Interviewer: A phenylalanine sits in a loop of this bacterial 3-dehydroquinate dehydratase, beside a stretch of nonpolar helix surface, and a nanobody is designed against that site.

The target sequence is: MAEIDARLQALGRELDVEVESFQTNHEGEMCERIHQAYADGVDAVLINAGAWTHYSYGIRDALAILPVPIVEIHMSNIHAREPFHHQSVFAEIAKGQICGFGTESYLLGLCAAVAATAQ

The starting nanobody is: QVQLVETGGGSVQAGDSLTLSCAASERMDNILFVGWYRQVPGKEREPVAALYPLIGRINYADSVEGRFTISRDNAKNTMYLRMSSLKPEDTAVYYCAALAEDPDGRFRVYWGQGTQVTVSS

Predicted structure:
Amino acid sequence: MAEIDARLQALGRELDVEVESFQTNHEGEMCERIHQAYADGVDAVLINAGAWTHYSYGIRDALAILPVPIVEIHMSNIHAREPFHHQSVFAEIAKGQICGFGTESYLLGLCAAVAATAQ
Amino acid sequence: QVQLVETGGGSVQAGDSLTLSCAASERMDNILFVGWYRQVPGKEREPVAALYPLIGRINYADSVEGRFTISRDNAKNTMYLRMSSLKPEDTAVYYCAALAEDPDGRFRVYWGQGTQVTVSS
């Protein structure tokens, strides 16, 4: 995670954007961070929700209040795994989904988020 | 919907050149990434070349630096990999990939089905 954050910060500087990172193992803390992002007026969100992707309507509802692009990130190709991994509860609210590029998925996600905010 | 199709693969001798093409079946908007990958049977797919239009950056794997050139032609909706000074170790199935906006306005990753390149010594 520290390596990914460092790469995101470096790419953010190239794209002239500020990147803030947050990680938690607690669904409630993630919802609170998303609510804080709304209050802070962020311009976009990249989210890797892990297993929550497949079932957390709590996180989905929190993300849905954001008036900005949401880009879904997965390091592995979730569509090549077991059937329940194919579903994302974020699909209707996400501006994009990037999976299967390992840590590069985050960097591609930042590019997509920046492009989406320019639209 | 959008399909990427690689062409231009084939069998050549060491030292020859070959150009791979990757054509999209429909126009893709806001292309944010174009990549070429290759895979040898029994090994994982590895990156070869990447183009990031938003920041004007091109990256190559160390093993192909100076020999391969990635490019694209927006008018033809086609991406290219020019391979020169080919070596037997360049033998692989080559795949193109792109990150672009689909007609619904969502960013998606697209992959081609691959084209075989075989380099004989």

Numbering is sequential along each chain, with no antibody scheme. How do the two meet?

Designer: That phenylalanine is the target's F101, and the binder's F33, Y37, V109 and W111 gather around it. CDR1 and CDR2 rest against the target's helices, while CDR3 runs along a strand. All structures and outcomes here are model predictions, untested by experiment.

Interviewer: What does F107I do in the binder's CDR3?

Designer: It ties with the start in silico and is not kept. Phenylalanine covers the target's A112, A115 and A116 and makes backbone hydrogen bonds with K95 and Q97. Isoleucine touches only K95 and A112, and the binder's R106 loses some contacts too. Those losses cost surprisingly little.

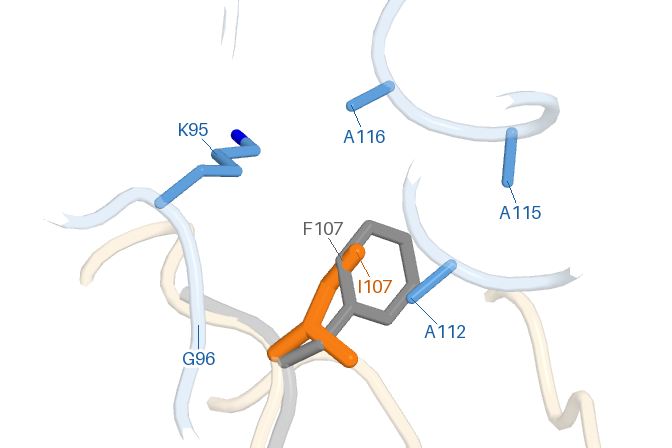
F107I near the target's K95, A112, A115 and A116, with the old side chain gray, the new one orange and target residues blue. Dashes in these pictures mark polar contacts in a single prediction; the description keeps to bonds found in a majority of the models.

Interviewer: And P53R in CDR2?

Designer: This variant outperforms the start in silico and becomes the current lead. Neither residue holds a steady target contact, but the binder's nearby I55 now reaches the target's E14. Removing a rigid proline may let the loop settle differently.

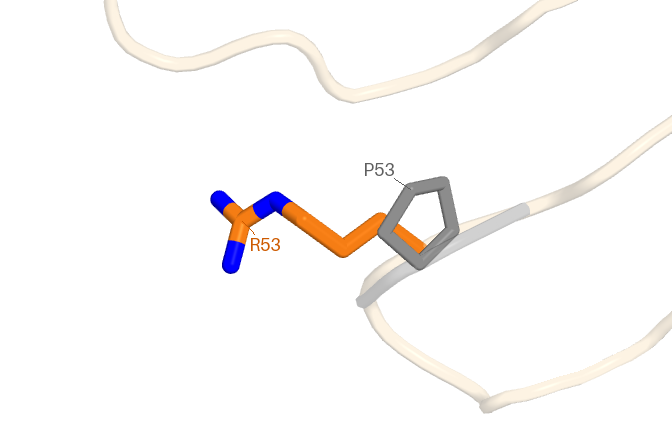
P53R, with no target residue close enough to be drawn.

Interviewer: How about F33Y in CDR1?

Designer: It is level with the current lead, so phenylalanine stays. Either ring lies against the target's F101 and L108, and the added hydroxyl gains no partner.

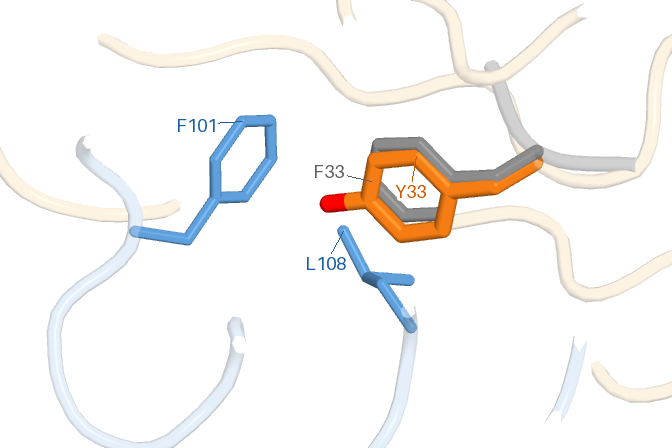
F33Y beside the target's F101 and L108.

Interviewer: What comes of R57N in CDR2?

Designer: It underperforms in silico and is dropped. In the current lead, arginine forms a salt bridge with the target's E14. Asparagine, shorter and uncharged, makes no lasting contact, so the charge pair probably matters.

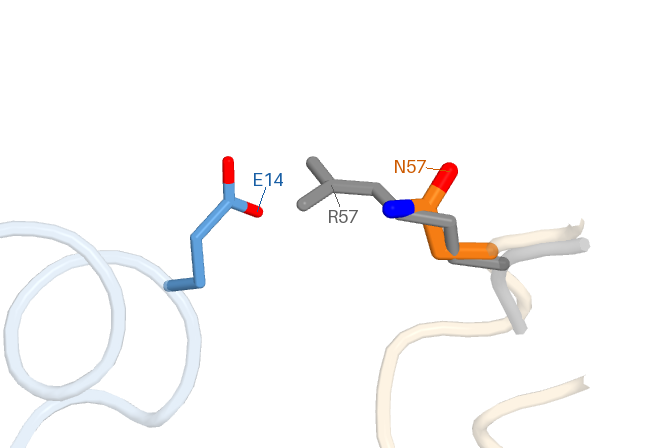
R57N with the target's E14.

Interviewer: What about A97G+R106N+F107W, all in CDR3?

Designer: The combination underperforms badly in silico, with no reliable predicted complex. It alters A97's contact with the target's F101, R106's hydrogen bonds to the target backbone at A91 and E92, and the ring over the target's alanines. Tryptophan might crowd that patch, but the changes cannot be judged separately.

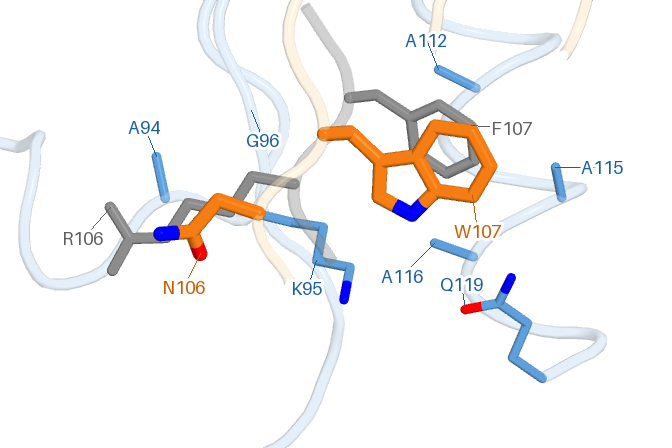
F107W and R106N near the target's K95, G96, A112, A115 and A116.

Interviewer: And F107Y alone?

Designer: It matches the current lead and is not adopted. Tyrosine preserves the backbone pairing and alanine contacts, and adds a hydrogen bond to the target's Q119. That bond may be too exposed to water to add much.

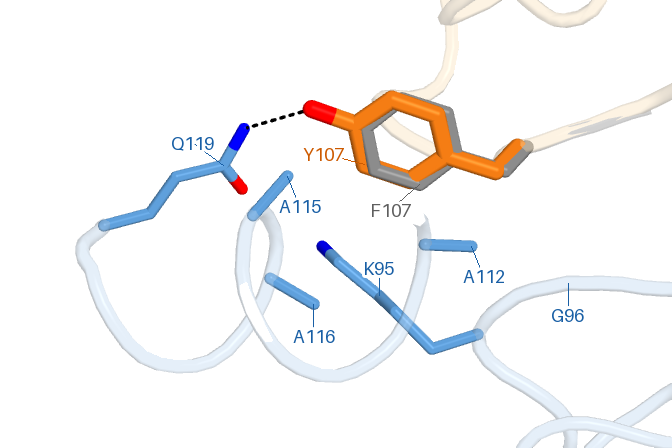
F107Y among the target's A112, A115, A116 and Q119.

Interviewer: How does Y52H+G105D+F107H fare?

Designer: In silico it underperforms by a wide margin, and its placement is uncertain. The binder's Y52 ordinarily hydrogen-bonds to the target's E104 and leans on L108. Two large rings become smaller and more polar, while a charge replaces the glycine grazing the target's K95. Any of these could contribute.

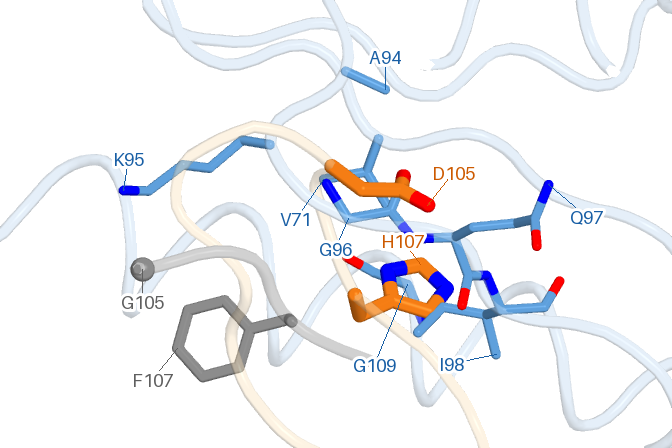
F107H and G105D, laid onto the earlier design's pose, near the target's K95, G96, Q97 and I98.

Interviewer: What happens with V109W in CDR3?

Designer: This single change severely underperforms in silico, leaving no trustworthy pose. Valine nestles against the target's I98 and F101, where tryptophan probably has too little room.

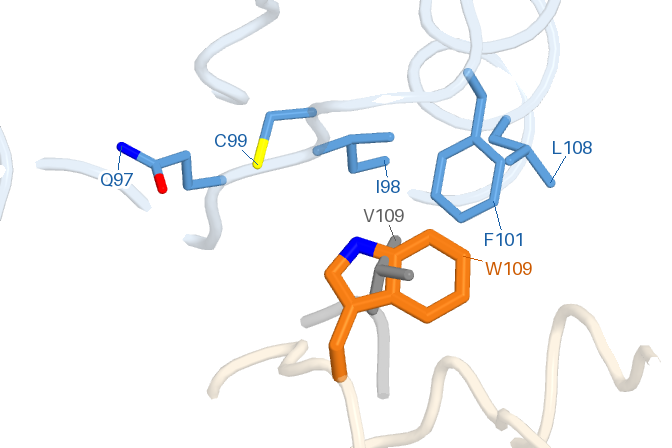
V109W beside the target's I98, C99 and F101.

Interviewer: And Y52N+G105Y+V109Y?

Designer: It heavily underperforms in silico, with no settled complex. A ring at binder position 109 may crowd the target's I98 and F101, as tryptophan seems to. But Y52's ring and G105's flexibility also go, so the cause stays open.

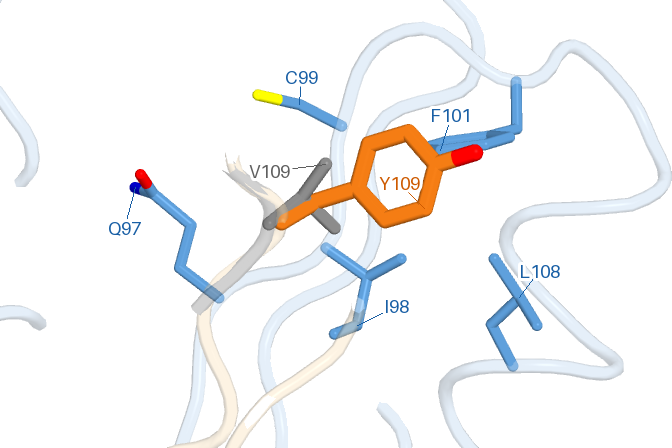
V109Y, laid onto the earlier design's pose, near the target's I98, C99 and F101.

Interviewer: What does L99W+F107L+R108H do in CDR3?

Designer: The variant underperforms sharply in silico and cannot be placed with confidence. The binder's L99 sits against the target's L108, F107 covers the alanines, and R108 only brushes the target's Q97. Since isoleucine is tolerated at 107, I suspect the bulky tryptophan, though nothing here isolates it.

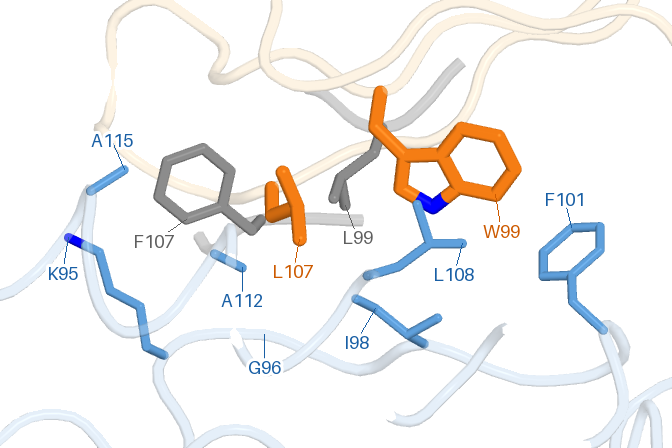
F107L and L99W near the target's I98, F101, L108, A112 and A115.

Interviewer: How about I55G+G105S+V109L?

Designer: It greatly underperforms in silico, without a dependable pose. Glycine removes the side chain that meets the target's L11, E14 and L15. Serine restricts CDR3, and leucine reshapes the contact with the target's I98 and F101. Their separate effects are unknown.

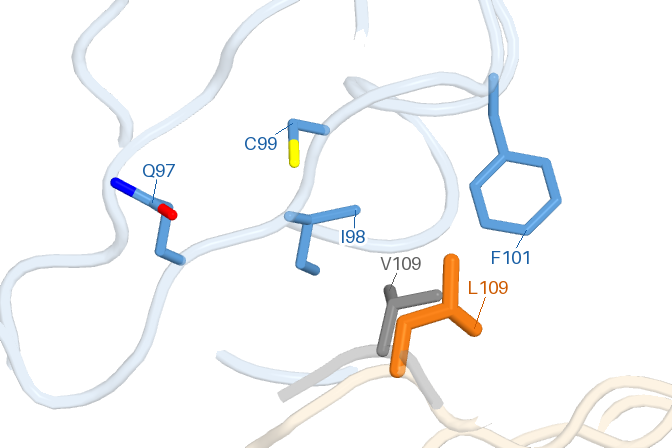
V109L beside the target's Q97, I98, C99 and F101.

Interviewer: And V109T?

Designer: Threonine outperforms valine in silico and joins P53R in the current lead. It has nearly the same branched shape and still fits against the target's I98 and F101, while adding a hydrogen bond to the backbone of the target's C99. The gain likely comes from satisfying a strand's polar group without extra bulk.

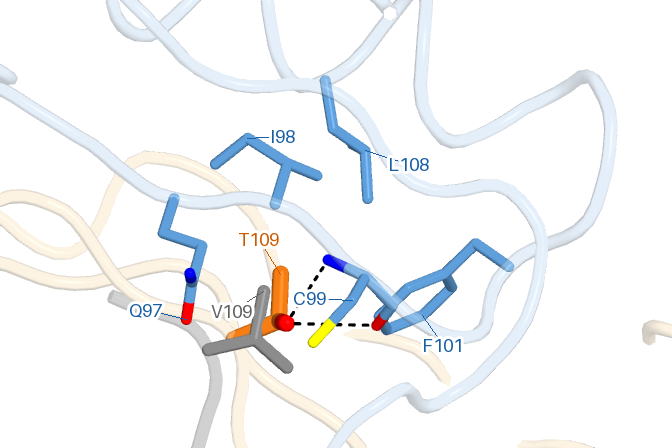
V109T beside the target's I98, C99 and F101.

Interviewer: What about N30T+I55Y+G105S?

Designer: This set drastically underperforms in silico, and no convincing complex emerges. The binder's N30 only skims the target's Q119, but I55 fits against L11, E14 and L15, and G105 here makes a backbone hydrogen bond to K95. Disturbing either of those two is a plausible, unproven cause.

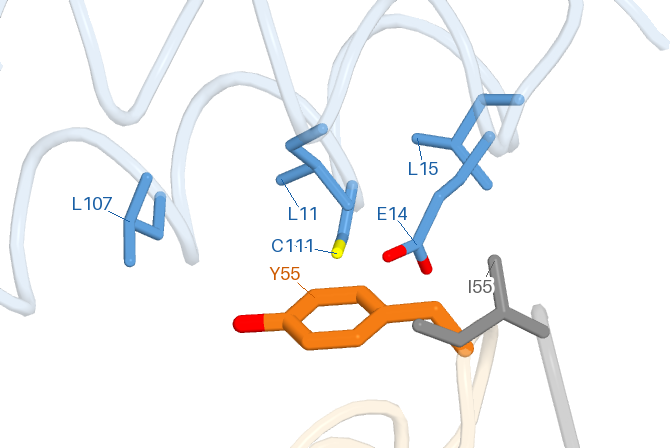
I55Y near the target's L11, E14 and L15.

Interviewer: What does Y52L do in CDR2?

Designer: It underperforms in silico, so tyrosine remains. Leucine loses the hydrogen bond to the target's E104 and only grazes L108 and C111. This spot appears to suit a broad ring with a polar tip.

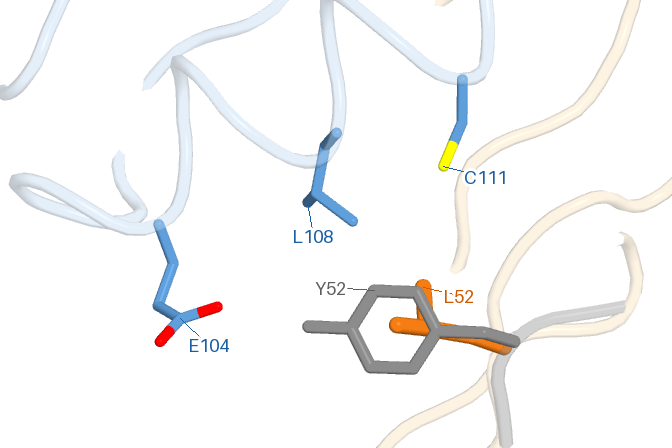
Y52L with the target's E104, L108 and C111.

Interviewer: And A50P+E101Q+R106K?

Designer: Together they outperform the current lead in silico, and all three carry forward. In CDR2, P50 lightly touches the target's E104, where alanine had no steady contact, and Y52 now also presses against the target's E104, L107 and C111. In CDR3, Q101 hydrogen-bonds to the target's Q119, which glutamate did not. K106 keeps arginine's bond to the target's A91 backbone and its contact with K95, and adds G96. No one change can claim the gain.

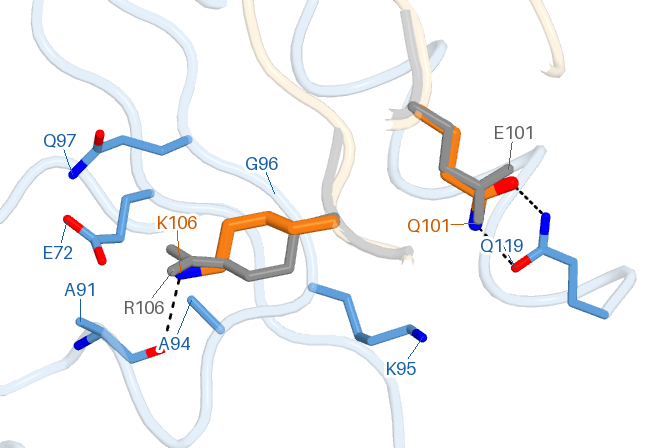
R106K and E101Q near the target's A91, K95, G96 and Q119.

Interviewer: How does L99Y fare in CDR3?

Designer: In silico it underperforms steeply, losing any reliable pose. Leucine tucks against the target's I98 and L108. Tyrosine's larger ring and hydroxyl probably suit that greasy space poorly, which fits the suspicion about tryptophan there.

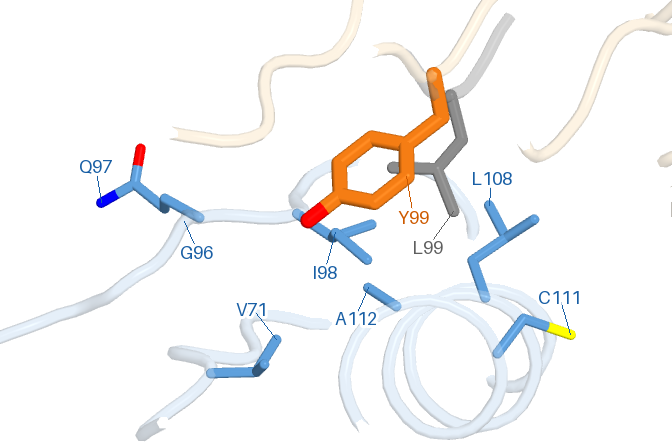
L99Y near the target's I98, L108 and A112.

Interviewer: And I55P in CDR2?

Designer: Proline underperforms isoleucine by far in silico, and the complex becomes uncertain. It likely cannot cover the target's L11, E14 and L15 as well, and may distort the loop.

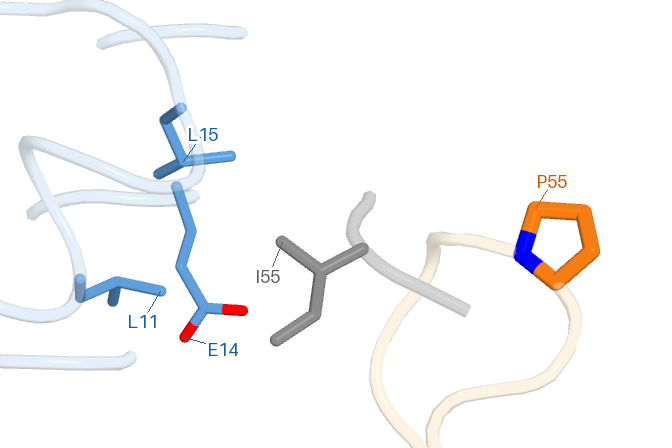
I55P, laid onto the earlier design's pose, near the target's L11, E14 and L15.

Interviewer: What about its neighbor, L54K?

Designer: That severely underperforms in silico too, with no credible placement. Leucine rests on the target's L15 and C111, and burying a charge against that nonpolar surface is probably costly.

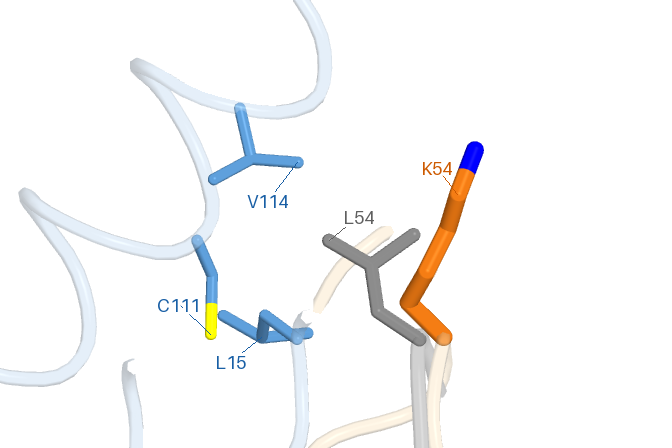
L54K beside the target's L15, C111 and V114.

Interviewer: And K106I in CDR3?

Designer: The result is essentially unchanged, and lysine stays. Isoleucine gives up the hydrogen bond to the target's A91 backbone but still touches K95 and G96, suggesting that the bond and the charge are dispensable.

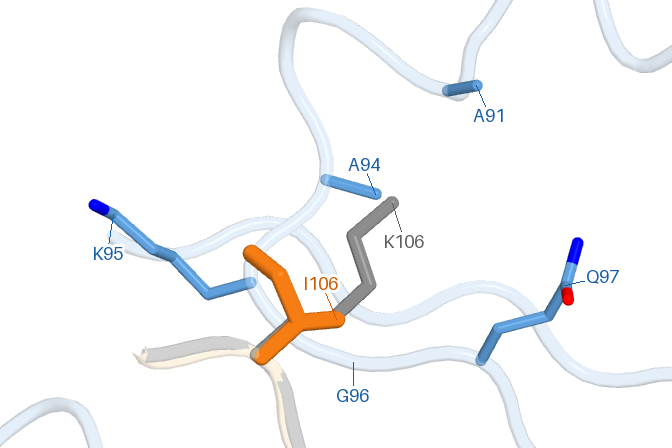
K106I near the target's A91, K95 and G96.

Interviewer: Which design comes out best overall?

Designer: The one carrying A50P+P53R+E101Q+R106K+V109T. It far outperforms the start in silico, with a confidently predicted interface.

Its sequence is: QVQLVETGGGSVQAGDSLTLSCAASERMDNILFVGWYRQVPGKEREPVAPLYRLIGRINYADSVEGRFTISRDNAKNTMYLRMSSLKPEDTAVYYCAALAQDPDGKFRTYWGQGTQVTVSS

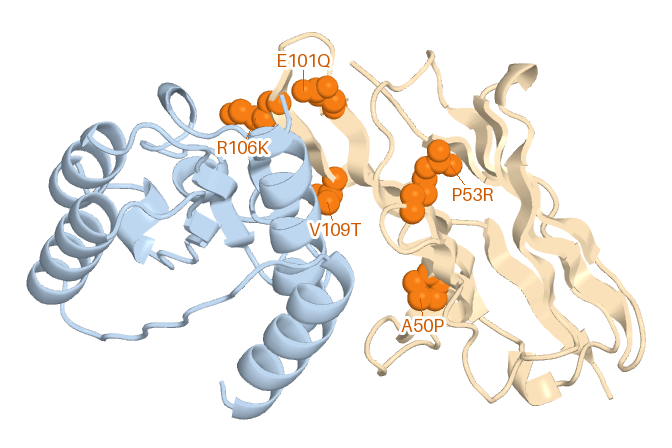
The whole final complex, with the target pale blue, the binder pale orange and side chains that differ from the start as orange spheres.

Interviewer: So what does this target want from a binder?

Designer: The predictions favor closely fitted nonpolar side chains: the binder's L54 and I55 on the target's L11, L15 and C111, and the binder's L99 against the target's I98 and L108. Aromatic binder residues at 33, 37 and 111 surround the target's F101, though only 33 is varied here.

They also favor well-placed polar groups: binder Y52 for the target's E104, R57 for its E14, and a compact T109 for its C99 backbone. Binder position 107 pairs with the target through its backbone and accepts phenylalanine, tyrosine or isoleucine, while 106 accepts lysine or isoleucine.

On the binder, the predictions argue against large rings at 99 or 109, lysine at 54, proline at 55, and giving up the tyrosine at 52 or the arginine at 57.